Side-chain swaps in a nanobody against a Trichomonas vaginalis Orf172 domain protein

The starting design was a 120-residue nanobody that sat with its three CDR loops and part of its framework against the Bacteriophage T5 Orf172 DNA-binding domain-containing protein of Trichomonas vaginalis. All structures and outcomes here were computed rather than measured, with each ranking reflecting how a prediction model judged that mutant's interface.

Target sequence, possibly one domain of the protein: MISVAFHGTRAYLIDKSLIPIVLLWIDPVVGYNFITYGSFDTERCSEGLLYIVQKPKDFNTKRYKIGRTYNITQRYDSTVNRVKVVFVNDMRAAETELLEVFEKMYGAPTKGKETFEVDEIDSAIKLFDEVAEKYM

Starting nanobody: QVQLQESGGGLVQPGGSLRLSCAASGSLSNIINMGWYRQTPGNQRELVATINSDGSTYYADSLKGRFTISRENAENTVYLQMNSLKPEDTAIYYCKYLQRLSSGRNESYWGQGTQVTVSS

Numbering is sequential along each chain, with no antibody scheme. Much of the interface lay where a target helix ended in K104, M105 and Y106 and ran into a loop. The nanobody's N33, N52, R100 and N106 hydrogen bonded to the backbone there, while its I32, L47 and T50 supplied packing. CDR3 also reached the target's E117 and D119, the latter through a salt bridge from the nanobody's K96. This design was the first running best, and each mutant was built on the running best of the time.

The first mutant, N33E + N106T, ranked far lower. N33 in CDR1 had hydrogen bonded to the backbone of target M105, and N106 in CDR3 to that of target Y106 and E117. The mutant could not be placed reliably, so its contacts were unknown. Glutamate cannot donate a hydrogen bond as an amide does, and threonine has less reach than asparagine, so either swap could have been responsible.

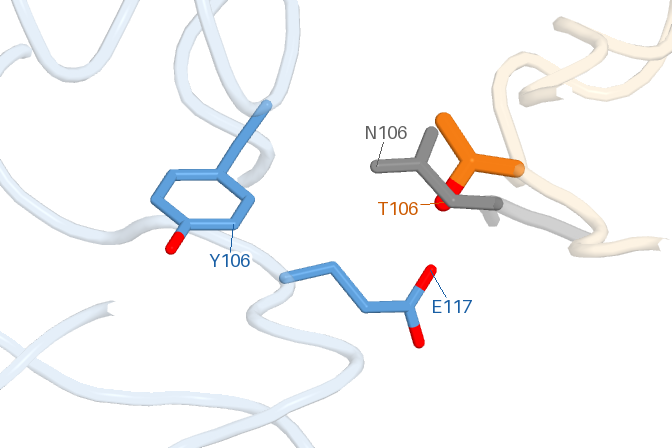
N106T near target Y106 and E117, with the mutant laid onto the earlier pose, the old side chain gray, the new one orange and target residues blue. Dashes in these pictures mark polar contacts in a single prediction; the text goes by what most predictions agree on, which may be fewer bonds.

Q99R ranked about level with the starting design and was not kept. Neither glutamine nor arginine at this CDR3 position made a lasting contact with the target, so the added charge apparently had nothing to act on.

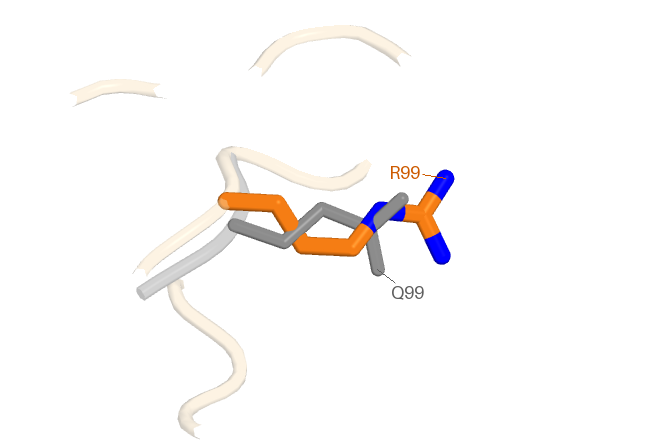
Q99R, with no target residue close enough to draw.

T50V + S103D ranked higher and became the running best. In CDR2, valine lay against target M105 as threonine had. Replacing a hydroxyl with a methyl keeps the branched shape and plausibly suits a nonpolar methionine better. Position 103 in CDR3 had no steady partner before or after, and elsewhere the nanobody's Y58 lost its hydrogen bond to target E130. Valine offers the easier explanation, but neither swap was tested alone.

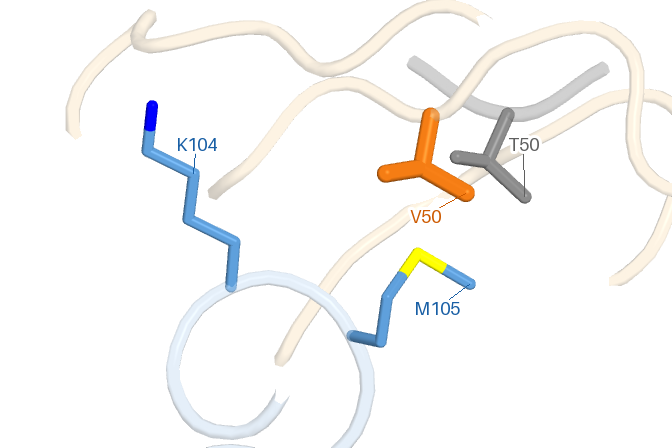
T50V beside target K104 and M105.

With T57S + S108R, the ranking was essentially unchanged. T57 in CDR2 had only grazed target K104, and serine made no steady contact. In CDR3, S108 had brushed target D119, whereas arginine formed a salt bridge with it, leaned on E117 and hydrogen bonded to the backbone of Y106 and E117. The pose shifted, adding contacts such as a salt bridge from nanobody D54 to target K104, but pulling I32 off target Y106 and G107 and L47 off target M105. Gains and losses may have cancelled, and neither swap was carried forward.

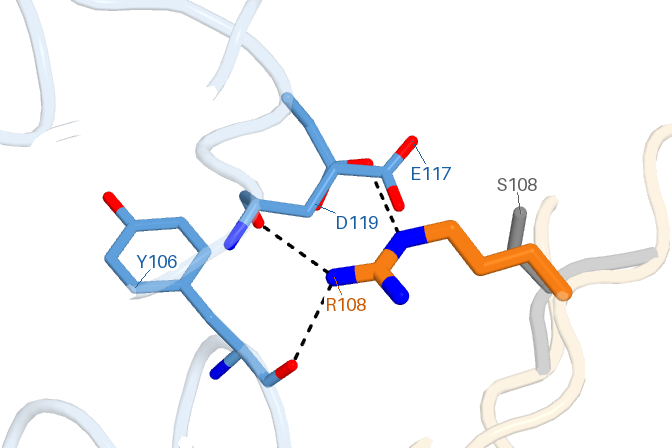
S108R with target Y106, E117 and D119, the old binder laid onto the new pose.

N52G + S108P ranked far below the running best. N52 in CDR2 had been resting against target K104, while S108 had little contact with target D119. No trustworthy pose emerged. Glycine removes a side chain and loosens the backbone, and proline restricts it and removes its NH, so either might have disturbed a binding loop.

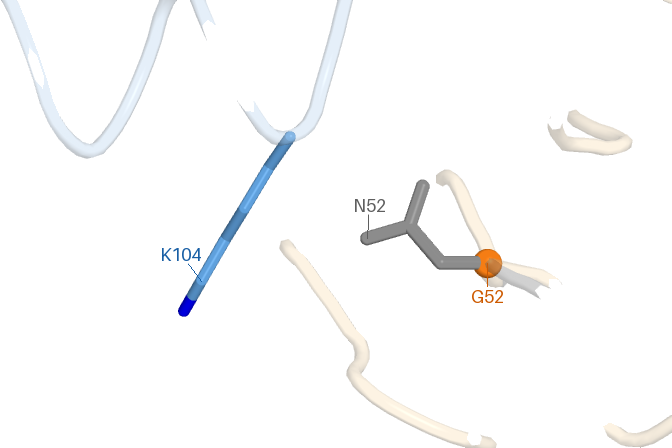
N52G near target K104, with the mutant laid onto the earlier pose.

The next pair, N52I + R100G, also ranked much lower. Besides changing the residue against target K104, it removed the CDR3 arginine that had hydrogen bonded to the backbone of target Y106 and A108. Glycine has no side chain to do that job, but without a dependable pose, this mutant could not show how the damage was divided.

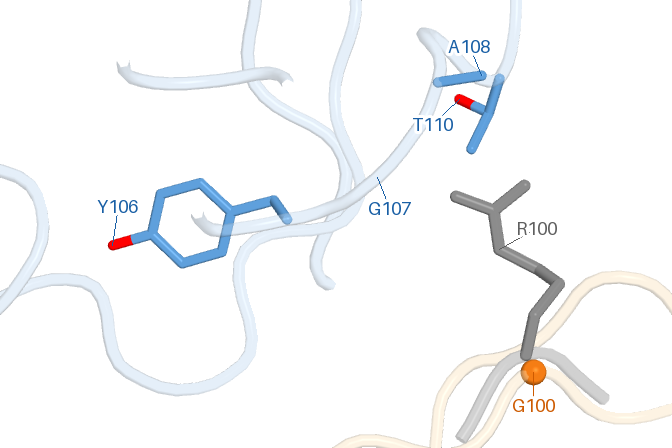
R100G with target Y106, G107, A108 and T110, the mutant laid onto the earlier pose.

I31M ranked higher, and joined T50V and S103D in the running best. This CDR1 position had no persistent target contact as either isoleucine or methionine, so the contacts did not explain the gain. An indirect effect on loop shape is possible, given that its neighbours I32 and N33 both met the target.

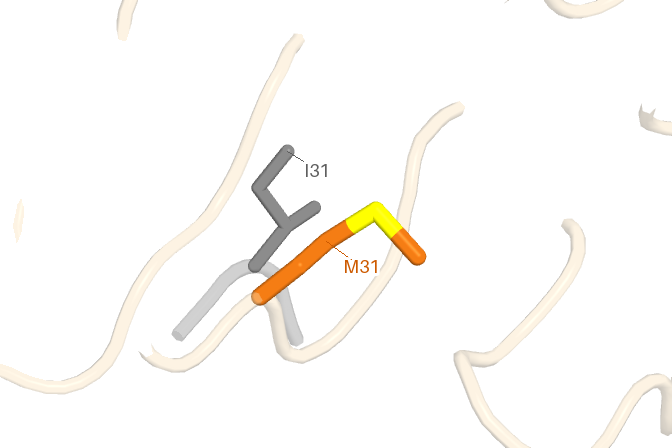
I31M, with no target residue near enough to be shown.

One position along, I32L ranked lower. Leucine covered target Y106 and G107, just as isoleucine had. Elsewhere, however, the nanobody's N33 lost a hydrogen bond to the backbone of target K104, L47 left target M105 and Y58 left target V101. New packing by the nanobody's Y58, R100 and W110 evidently did not compensate. Moving the side chain's branch point may have altered how the surrounding residues seated.

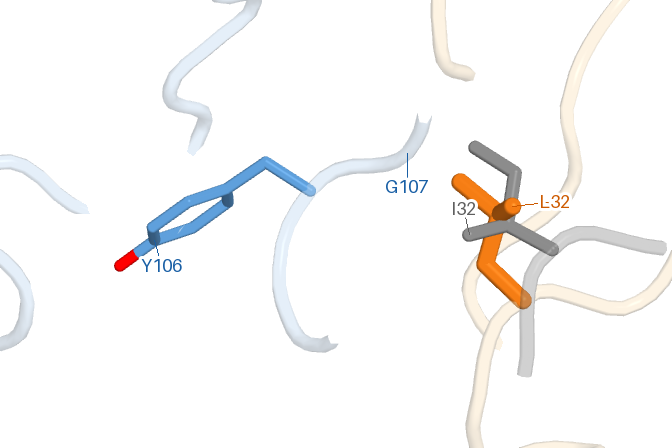
I32L against target Y106 and G107.

R105N dropped the design far down the ranking. The CDR3 arginine had lain along target E117, which the shorter asparagine scarcely reached. The nanobody also lost hydrogen bonds from R100 to the backbone of target Y106 and from N106 to that of target E117, along with Y58's contact with target K104. This suggests that the long side chain helped hold CDR3 where its neighbours could bond.

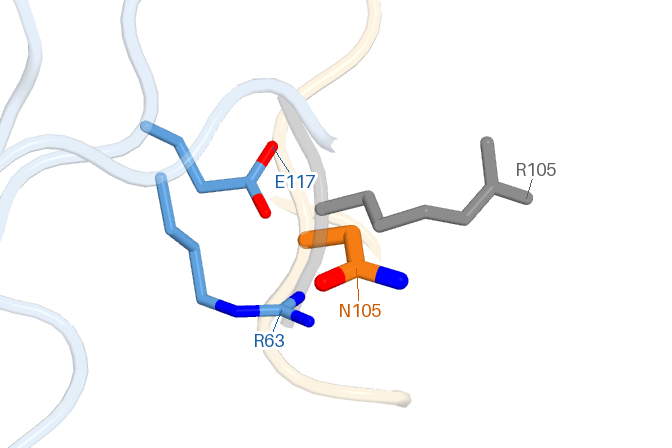
R105N with target R63 and E117.

A lower rank followed L98I. Leucine in CDR3 had nestled against target Y106, while isoleucine only skimmed target M105. The nanobody's N52 gained a hydrogen bond to the backbone of target K104, but its Y58 lost contact with that residue. Since the isomers are the same size and similarly nonpolar, shape was the likely cause.

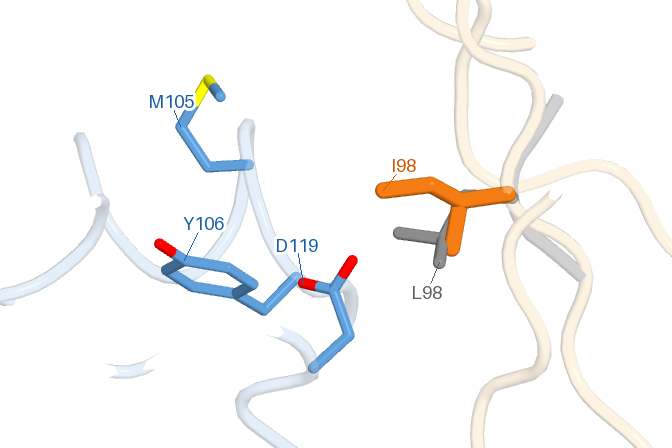
L98I among target M105, Y106 and D119.

R100L + R105Q ranked far lower. These CDR3 arginines had provided hydrogen bonds to the backbone of target Y106 and A108 and packing against target E117, respectively, and the mutant had no convincing placement. Leucine's side chain cannot hydrogen bond, and glutamine is shorter than arginine. Both swaps also removed positive charge near an acidic stretch of the target, which may have contributed.

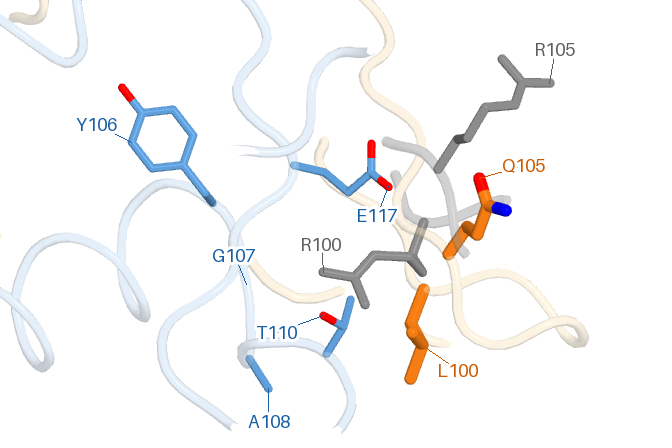
R100L + R105Q with target Y106, G107, A108, T110 and E117.

Tried alone, N52I came out far lower than the running best. Isoleucine still touched target K104, but the nanobody's N33 lost its hydrogen bond to that residue's backbone, and L47 came away from target M105. So this swap was harmful even with R100 intact. A compact polar amide probably fits beside the helix end in a way that a branched hydrocarbon does not.

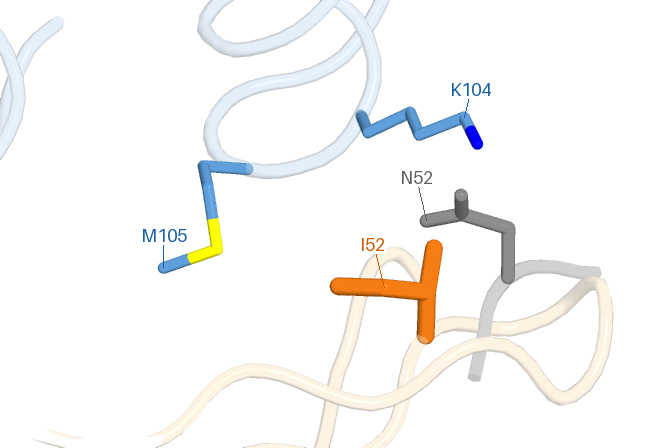
N52I next to target K104 and M105.

Y58R ranked lower. The CDR2 tyrosine had spread across target V101, K104, M105 and L127. Of these, arginine kept only L127, while adding a salt bridge to target E130. The pose moved, pairing nanobody D54 with target K104 and bringing N106 to target G107 and A108, but costing contacts of I32 and R100 with target Y106 and of R105 with target E117. The new charge pairs seemed a poor trade for the ring's broad packing and the earlier seating.

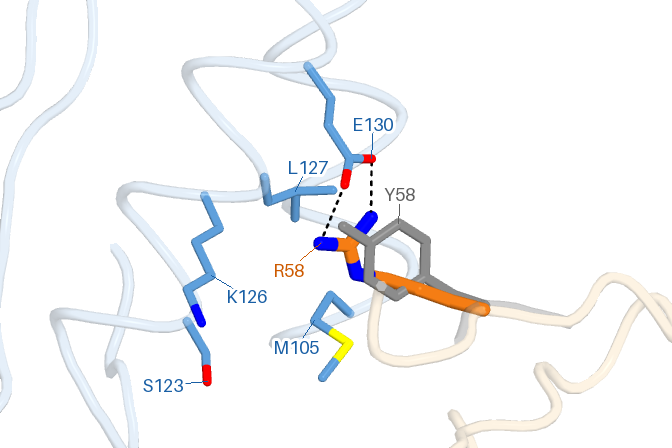
Y58R with target M105, S123, K126, L127 and E130, the old binder laid onto the new pose.

For N33R + N52Y, the rank was much lower. N33 had hydrogen bonded to the backbone of target K104 and M105, with N52 alongside against K104. The new contacts could not be read because the pose was uncertain. Both replacements are much larger than asparagine and may not have fitted this close approach, though their effects were not separated.

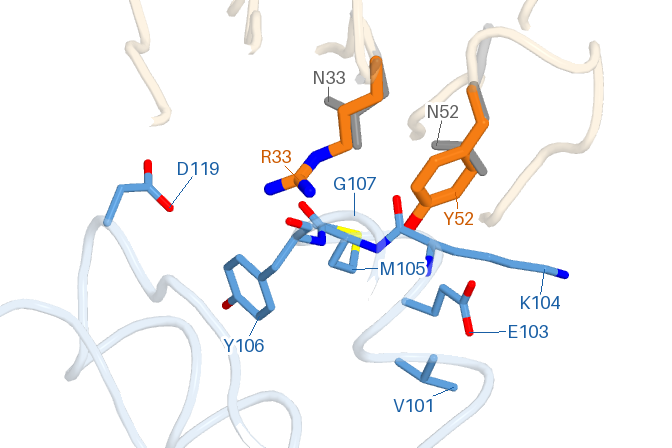
N33R + N52Y laid onto the earlier pose, with target residues including K104, M105 and Y106.

L98R + G104L ranked far lower as well. In CDR3, L98 had sat against target Y106, and G104 had lightly touched target T110 and E117. Again the model found no reliable arrangement. A charge at a nonpolar contact, or bulk where the loop may have needed glycine's flexibility, could each account for that.

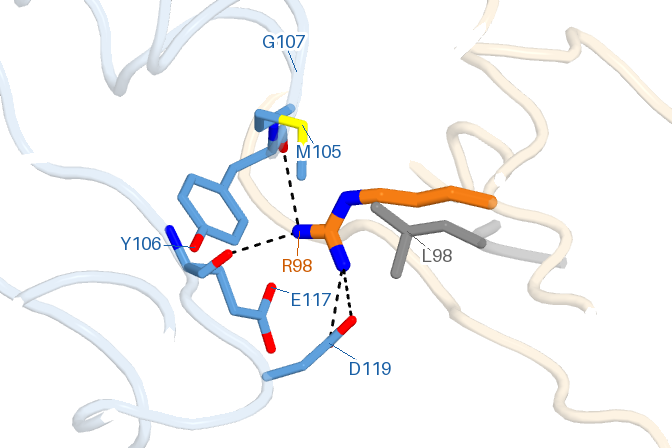
L98R with target M105, Y106, G107, E117 and D119.

The best design overall carried I31M + T50V + S103D. It ranked far higher than the start, and its predicted interface was moderately confident.

Final nanobody: QVQLQESGGGLVQPGGSLRLSCAASGSLSNMINMGWYRQTPGNQRELVAVINSDGSTYYADSLKGRFTISRENAENTVYLQMNSLKPEDTAIYYCKYLQRLSDGRNESYWGQGTQVTVSS

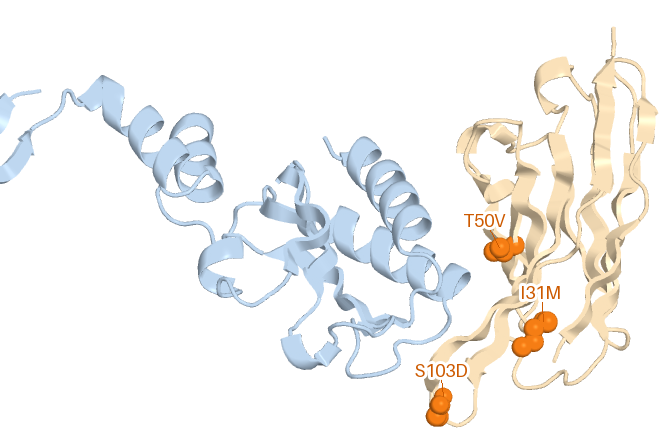
The whole final complex, with the target pale blue, the nanobody pale orange and the side chains that differ from the start as orange spheres.

The predictions favored a binder that hydrogen bonded to the target's backbone from K104 to A108 and at E117, using asparagines at nanobody positions 33 and 106 and arginine at 100. They also favored the nanobody's small amide N52 beside target K104 and its long R105 along target E117. Around these, they preferred closely fitted packing: I32 and L98 against target Y106, L47 and V50 against target M105, and aromatic Y58 across the neighbouring helices. Salt bridges from the nanobody's K96 and D61 to target D119 and K134 were present but never tested by a swap.

The predictions argued against replacing those asparagines and arginines, treating leucine and isoleucine as interchangeable, or giving up packing to gain salt bridges. The changes they favored left that core intact, and were either conservative in shape or outside the direct contacts.